Scientist: The starting design is a nanobody against a DUF1330 domain-containing protein from Micrococcaceae.

Target sequence: MSAYVVVALEVNEEEQFAEYVEKVADSFGLYSVDVLASSSELEMIEGVAPSERIVILRFESPERARSWYSSPEYQRALPLRHAAADTKFMVTVKGLALA

Starting nanobody: QVQLVESGGGLVQPGGSLRLSCAASGFSDYGYLLYTMGWFRQAPGQGLEAVAAIGASGSVIYYADSVKGRFTISRDNSKNTLYLQMNSLRAEDTAVYYCAAALGGRFKDPNYPNYWGQGTLVTVSS

The predicted pose of the binder on its target:
């Protein structure tokens, strides 16, 4: 059963955020992370957007998502995100059980 | 649309040097920085061989044993460009060299990269 991590971000320091992206990318292969979306090109259909940028990551399971977040590789990058961006939310969504 | 375009191939004598470049375009903001970049090669009648790979942070992940000490991989993230400096070239280095991009670090598997260039021919011959 897959899991999705959805992040809503407001980037304030672009150079420092690029450094975060470089470091977090090193963790994706180690923890089988699929980057499904990472974009500031949002088209509002309904409601109010939480932020300028949405990131969607897919994991094999909720346990893999927790392991990735808690990993030394990700935790090393995390302070860069907090310094460079205002994180409106970061949530794990359990995937549907599909055939 | 993401494109990877190689350049720098050609004919060179054994013991010579070449520098390959791979210009990347069409990535969304920060997109290029999400990718491990690397080089594969294919000699006539052979399968794809992973040559070298470099992570987004500039850390070298991999060199094939056959090229260690002779080839140097690097990337310039400000120009979205990947490089391969090839020194002390040998006849067995003759191949089409492909630039490739992958989300993640399993760069040895030729099925893993998400994007490929069209290749540049390197011929090492007297």
């Amino acid at each position: 059963m897959s899991a999705y991590v959805v992040v809503a971000l407001e980037v304030n320091e672009e150079e420092q955020f690029a450094e975060y992206v470089e470091k977090v990318a090193d963790s994706f292969g180690l923890y089988s992370v699929d980057v499904l979306a990472s974009s500031s090109e949002l088209e509002m259909i309904e409601g109010v957007a939480p932020s300028e940028r949405i990131v969607i990551l897919r994991f094999e399971s909720p346990e893999r998502a927790r392991s990735w977040y808690s990993s030394p590789e990700y935790q090393r990058a995390l302070p860069l995100r907090h310094a460079a961006a205002d994180t409106k939310f970061m949530v794990t969504v359990k995937g549907l059980a599909l055939a | 649309q993401v494109q990877l375009v190689e350049s720098g191939g050609g004919l060179v004598q054994p013991g010579g040097s070449l520098r390959l470049s791979c210009a990347a375009s069409g990535f969304s903001d920060y997109g290029y920085l999400l990718y491990t970049m690397g080089w594969f090669r294919q000699a006539p009648g052979q399968g794809l061989e992973a040559v070298a790979a470099i992570g987004a942070s500039g850390s070298v992940i991999y060199y094939a044993d056959s090229v260690k000490g002779r080839f140097t991989i690097s990337r310039d993230n400000s120009k979205n460009t990947l490089y391969l400096q090839m020194n002390s070239l040998r006849a067995e280095d003759t191949a089409v060299y492909y630039c490739a991009a992958a989300l993640g670090g399993r760069f040895k598997d030729p099925n893993y990269p998400n994007y490929w260039g069209q290749g540049t021919l390197v011929t090492v011959s007297s």

How does it sit?

Colleague: All structures and outcomes here are computational predictions, not experimental measurements. Numbering runs sequentially along each chain, without an antibody scheme.

The binder's CDR1 loop lies against a target helix. Its Tyr30 contacts target Phe17, Ala18 and Val21, plus Arg53 on a strand. Binder Leu33 rests against target Ala18 and Glu22, and binder Leu34 against Val21. Binder Asp29 hydrogen-bonds to target Ser40 and forms a salt bridge with Arg53. In CDR2, Ala56 meets target Glu22 and Ser57 hydrogen-bonds to target Asp26. Framework Asn77 hydrogen-bonds to target Glu22.

Scientist: Taking that as the incumbent, the best design so far, what does L33F do?

Colleague: It ranks lower. Leucine fits against target Ala18 and Glu22, whereas the phenylalanine design cannot be placed reliably. The ring may be too bulky there.

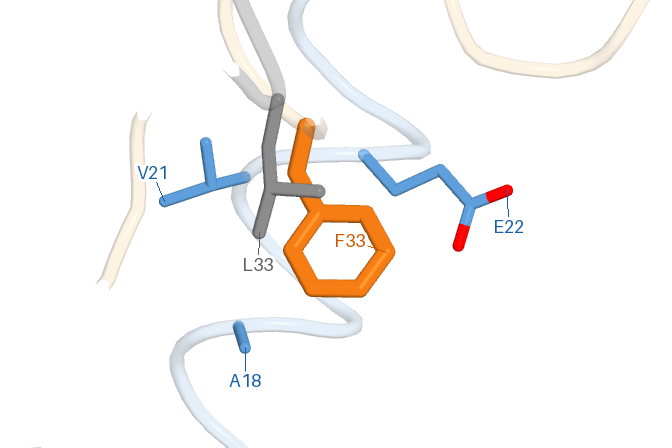
L33F beside target Ala18, Val21 and Glu22, with the old side chain gray, the new one orange and target residues blue. These views use one predicted model apiece and draw its polar contacts as dashes; the text follows the consensus of the predictions, so the two can differ.

Scientist: What about L33N?

Colleague: The calculation disfavors it, and no dependable pose emerges. Asparagine is near leucine in size but polar, so it probably suits target Ala18 and the hydrocarbon stem of Glu22 less well.

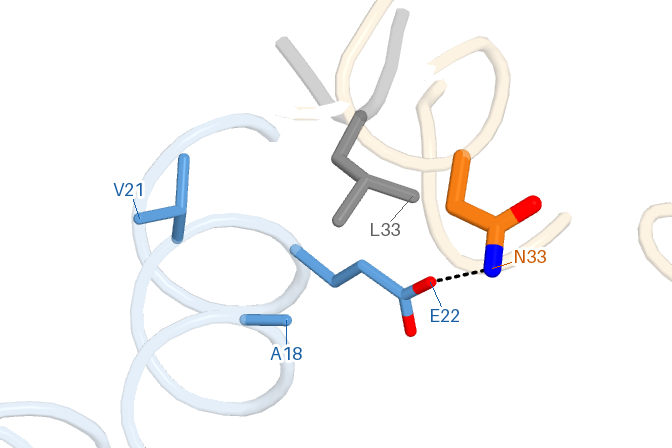
L33N with target Ala18, Val21 and Glu22.

Scientist: And L33V/S57N?

Colleague: The pair is predicted to be deleterious. Valine shortens the reach toward target Ala18 and Glu22, while asparagine alters the group that bonds to target Asp26. The resulting pose is uncertain, and neither substitution can be blamed separately.

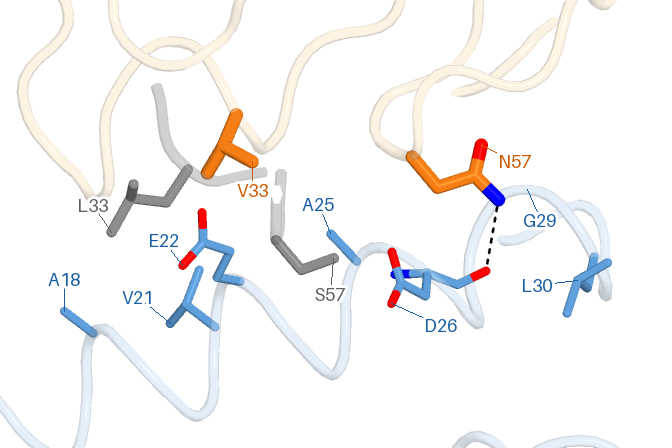
L33V/S57N with target residues including Ala18, Glu22 and Asp26.

Scientist: How does Y30N fare in CDR1?

Colleague: It ranks below the incumbent. Tyrosine spans target Phe17, Ala18, Val21 and Arg53. A small amide probably cannot cover that surface, though the new arrangement is unresolved.

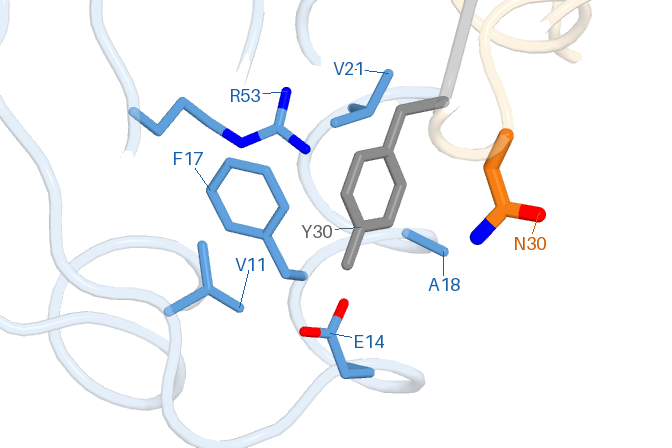
Y30N amid target residues including Phe17, Ala18, Val21 and Arg53.

Scientist: What happens with L103P/Y112D in CDR3?

Colleague: It is predicted to be neutral, so the incumbent stays. Binder position 103 only grazes target Val35 as either leucine or proline, and position 112 has no lasting contact before or after. Elsewhere, binder Asp29 loses its hydrogen bond to target Ser40, with no evident net cost.

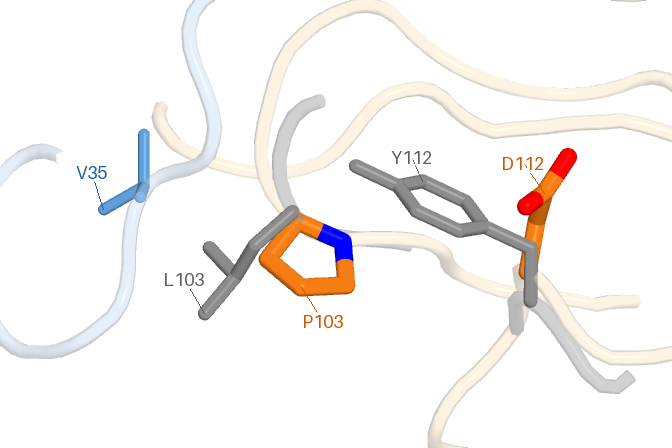
L103P/Y112D near target Val35, with the old binder laid onto the new pose.

Scientist: And Y30G?

Colleague: That is disfavored. Glycine removes the whole side chain that lay against target Phe17 and its neighbors, and it may loosen the loop too. The design has no clear placement.

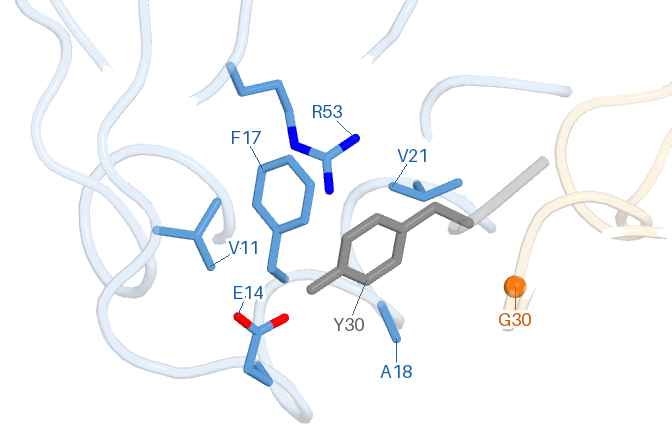
Y30G with target residues including Phe17, Ala18, Val21 and Arg53.

Scientist: What does L34Y do in CDR1?

Colleague: It ranks higher and becomes the incumbent. Leucine reached only target Val21. Tyrosine keeps that contact, extends to target Phe28, Val35 and Ser38, and hydrogen-bonds to Ser38. A ring tipped with a hydroxyl seems well matched to this nonpolar patch with a polar edge. Binder Asp29 also settles against target Arg53.

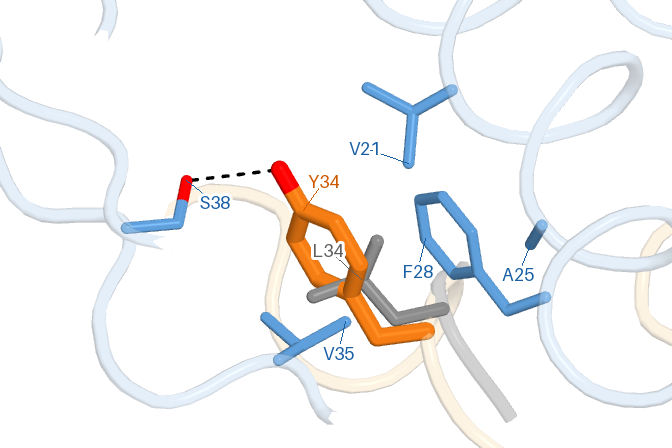
L34Y among target Val21, Ala25, Phe28, Val35 and Ser38.

Scientist: With binder Tyr34 carried forward, what about S57H?

Colleague: It is predicted to be strongly deleterious. Serine hydrogen-bonds to target Asp26 through both backbone and side chain. Histidine leaves the pose in doubt, perhaps because its ring cannot fit such close geometry.

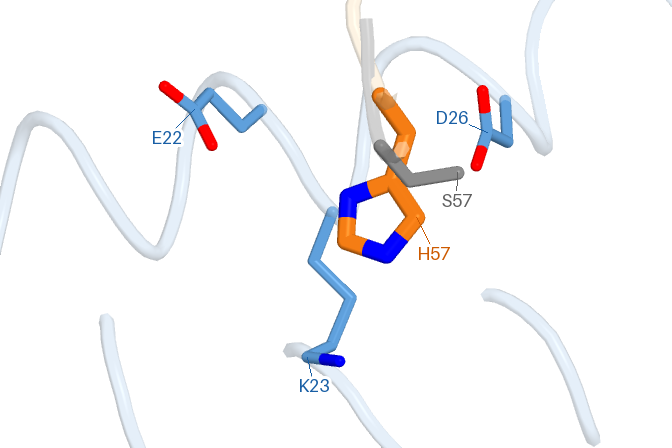
S57H beside target Glu22, Lys23 and Asp26.

Scientist: And L33W/G55Y?

Colleague: That design ranks far lower, without a trustworthy pose. Binder Leu33 now lies against target Ala18, Val21 and Glu22, while Gly55 in CDR2 just brushes target Asp26. Either large ring could crowd the helix, and their effects cannot be separated.

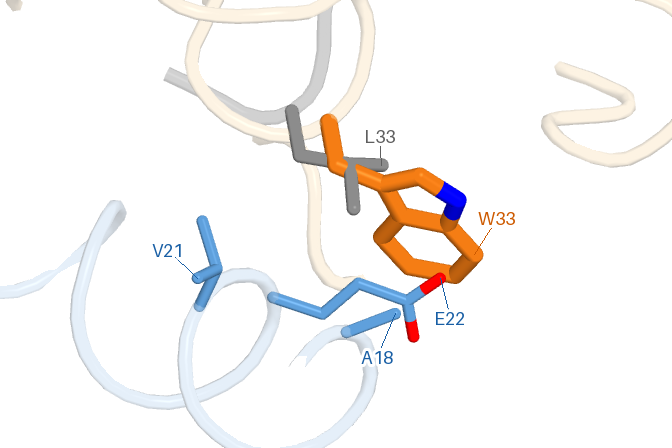
L33W near target Ala18, Val21 and Glu22, with the variant laid onto the earlier design's pose.

Scientist: How about G55R/G105S?

Colleague: The calculation strongly favors it, and both substitutions join the incumbent. Where glycine hardly reached the target, Arg55 lies against target Ala25 and forms a salt bridge with Asp26. Position 105 in CDR3 only skims target Gly29 either way. Binder Ser59 gains a hydrogen bond to target Asp26, although binder Ser57 loses its backbone bond there and binder Asp29 its packing against target Arg53. The new charge pair is a plausible explanation, but G55R is not assessed alone.

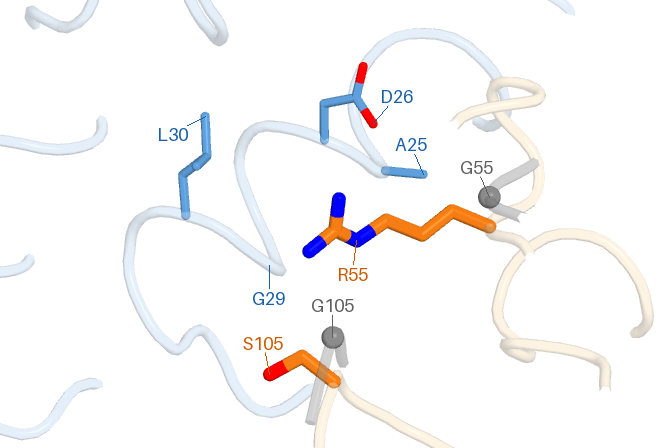
G55R/G105S with target Ala25, Asp26, Gly29 and Leu30.

Scientist: On that background, what does L33M do?

Colleague: It ranks much lower. Methionine keeps target Glu22 but loses Ala18 and Val21, and the pose shifts. Binder Asp29 ends up near the like-charged target Glu41, binder Ser59 loses its bond to target Asp26, and binder Asn77 no longer rests against Glu22. Leucine's particular shape seems to matter beyond its being nonpolar.

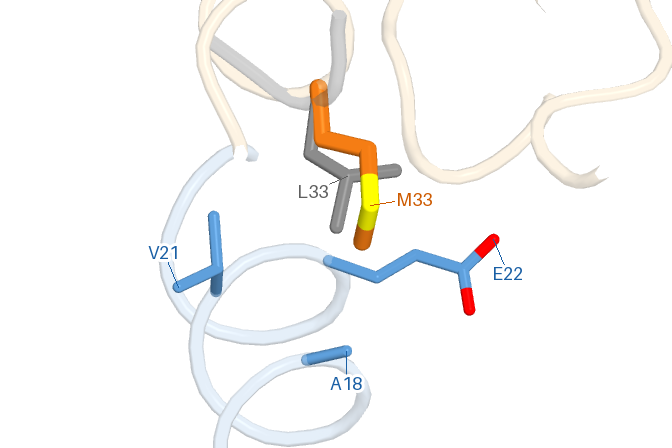
L33M beside target Ala18, Val21 and Glu22.

Scientist: And Y34I?

Colleague: It is heavily disfavored, and its placement is unclear. Isoleucine has no hydroxyl for target Ser38 and probably cannot span target Val21, Phe28 and Val35 as tyrosine does.

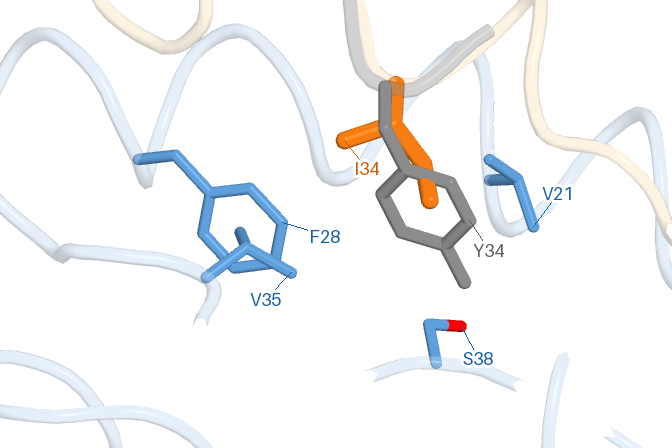
Y34I with target Val21, Phe28, Val35 and Ser38.

Scientist: What comes of Y30M?

Colleague: The predicted effect is strongly deleterious. Methionine retains target Phe17 and Arg53 but gives up Ala18. Binder Asp29 gains a bond to the backbone of target Ser40, while binder Ser59 loses its bond to target Asp26 and binder Asn77 its packing against target Glu22. The broad tyrosine ring may help seat the wider interface.

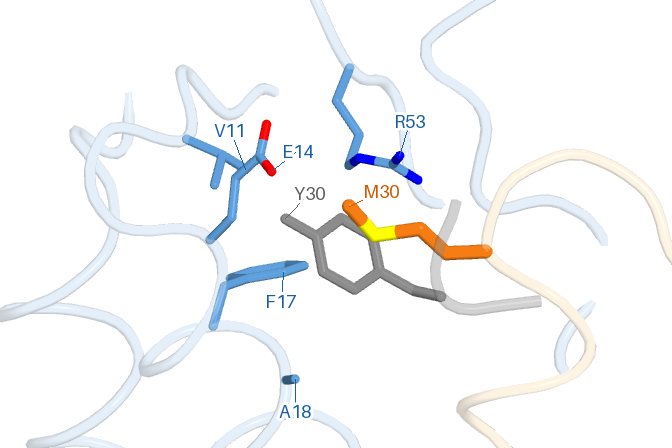
Y30M among target Val11, Glu14, Phe17, Ala18 and Arg53.

Scientist: What about S57D?

Colleague: It falls far below the incumbent. A hydroxyl bonded to target Asp26 becomes a negative charge near both Asp26 and Glu22. Repulsion is a likely cause, though there is no reliable structure to show it.

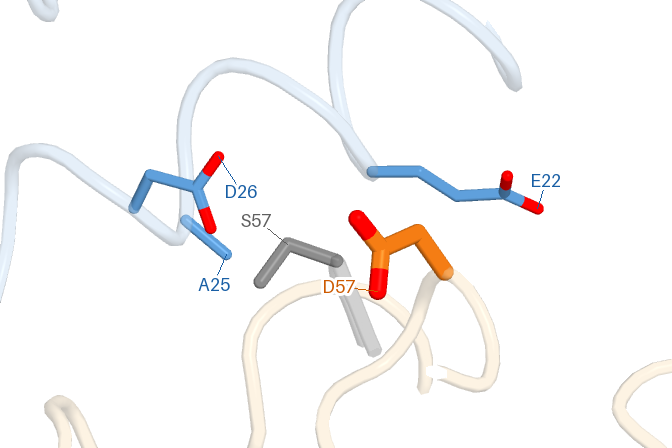
S57D beside target Glu22, Ala25 and Asp26.

Scientist: And Y34L/S59E?

Colleague: The calculation strongly disfavors the pair. Leucine contacts target Val21 and Phe28 but loses Val35 and Ser38. Glutamate at CDR2 position 59 forfeits serine's bond to target Asp26 and finds no stable partner. The pose shifts, and binder Ser57 and Asn77 lose their hydrogen bonds. Binder Ser28 and Asp29 gain bonds to the target backbone, and binder Tyr30 meets target Val21, but these evidently do not compensate.

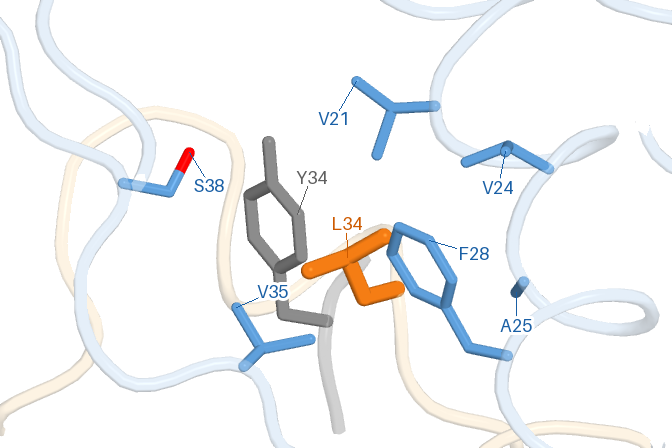
Y34L with target residues including Val21, Phe28, Val35 and Ser38.

Scientist: How does Y34L do alone?

Colleague: It ranks lower. Leucine keeps only target Val21, losing Phe28, Val35 and the bond to Ser38. The drop is smaller than for the pair, suggesting that S59E adds a cost of its own.

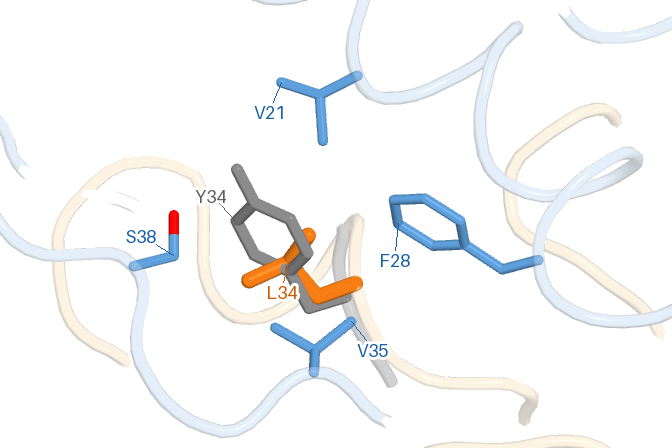
Y34L beside target Val21, Phe28, Val35 and Ser38.

Scientist: What does S57H do now that binder Arg55 is present?

Colleague: Again it is predicted to be highly deleterious. The serine hydroxyl that bonds to target Asp26 is gone, and no convincing pose results. The nearby arginine apparently does not make histidine acceptable.

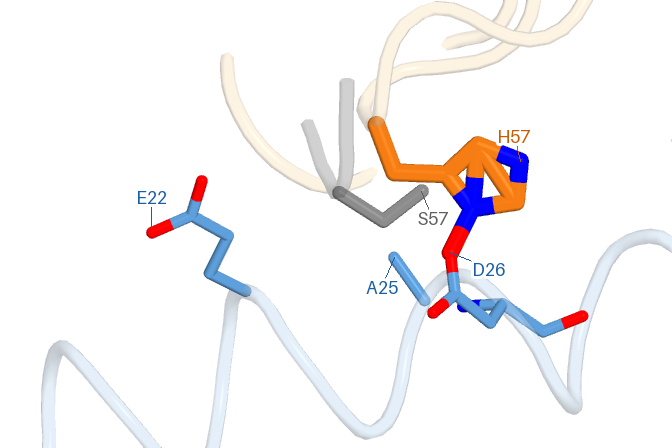
S57H with target Glu22, Ala25 and Asp26.

Scientist: And A56D/S57R?

Colleague: This design ranks far lower, with its orientation unresolved. Binder Ala56 lightly touches target Glu22 and Ala25, so aspartate there may be repelled by Glu22. Arginine complements target Asp26 in charge but may be too large to replace the bonded serine. Either or both could be responsible.

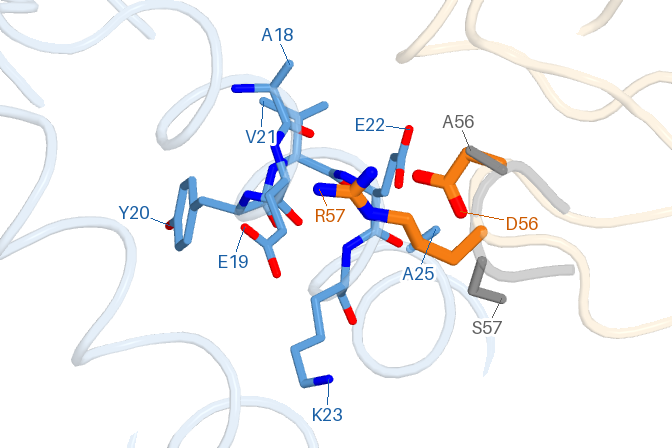
A56D/S57R near target residues including Glu22 and Ala25, with the variant laid onto the earlier design's pose.

Scientist: What does S28T do in CDR1?

Colleague: It is predicted to be beneficial and is kept. Neither serine nor threonine holds a lasting target contact, so direct contacts do not explain the gain. The neighboring binder Asp29 now rests against target Ser39 and bonds to the backbone of Ser40. Threonine's branching may subtly reposition the loop.

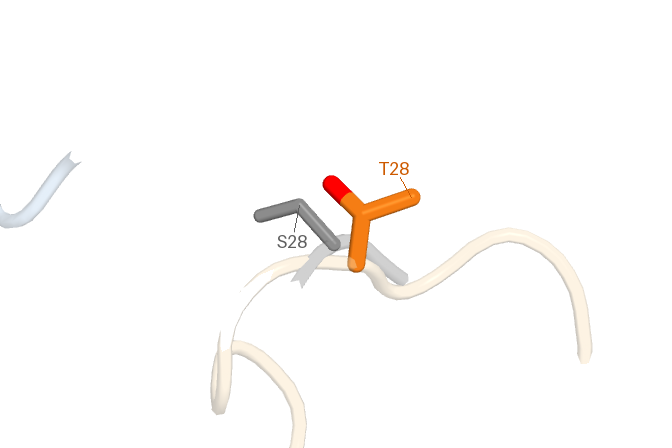
S28T, with no target residue close enough to be drawn.

Scientist: Which design is best overall?

Colleague: The one carrying S28T/L34Y/G55R/G105S. It ranks far above the start, although its predicted interface is only moderately confident.

Final nanobody: QVQLVESGGGLVQPGGSLRLSCAASGFTDYGYLYYTMGWFRQAPGQGLEAVAAIRASGSVIYYADSVKGRFTISRDNSKNTLYLQMNSLRAEDTAVYYCAAALGSRFKDPNYPNYWGQGTLVTVSS

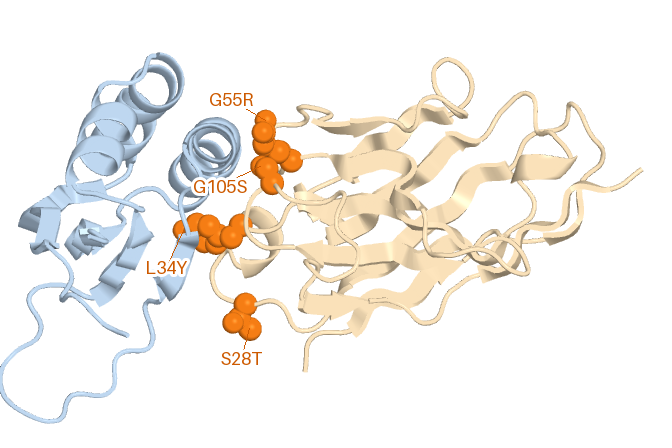
The whole final complex, with the target pale blue, the binder pale orange and side chains that differ from the start as orange spheres.

Scientist: What does this target want from a binder?

Colleague: The predictions favor a CDR1 shaped to the nonpolar surface of the helix and nearby strands. Binder Tyr30 covers target Phe17, Ala18 and Arg53, and in the final model hydrogen-bonds to Glu14. Binder Leu33 fits target Ala18, Val21 and Glu22. Binder Tyr34 stretches across target Val21, Phe28 and Val35 to bond with Ser38. At the edge, binder Asp29 pairs with target Arg53 and bonds to Ser40, with threonine preferred to serine at binder position 28.

Around target Asp26, they favor positive charge and small hydrogen-bond donors: binder Arg55, which is assessed only together with Ser105, and serines at 57 and 59. Framework Asn77 adds a bond to target Glu22, while CDR3 makes little direct contact.

They disfavor trading either CDR1 tyrosine for smaller side chains, changing leucine's shape or polarity at binder position 33, enlarging position 57, and placing acidic CDR2 residues opposite target Glu22 and Asp26.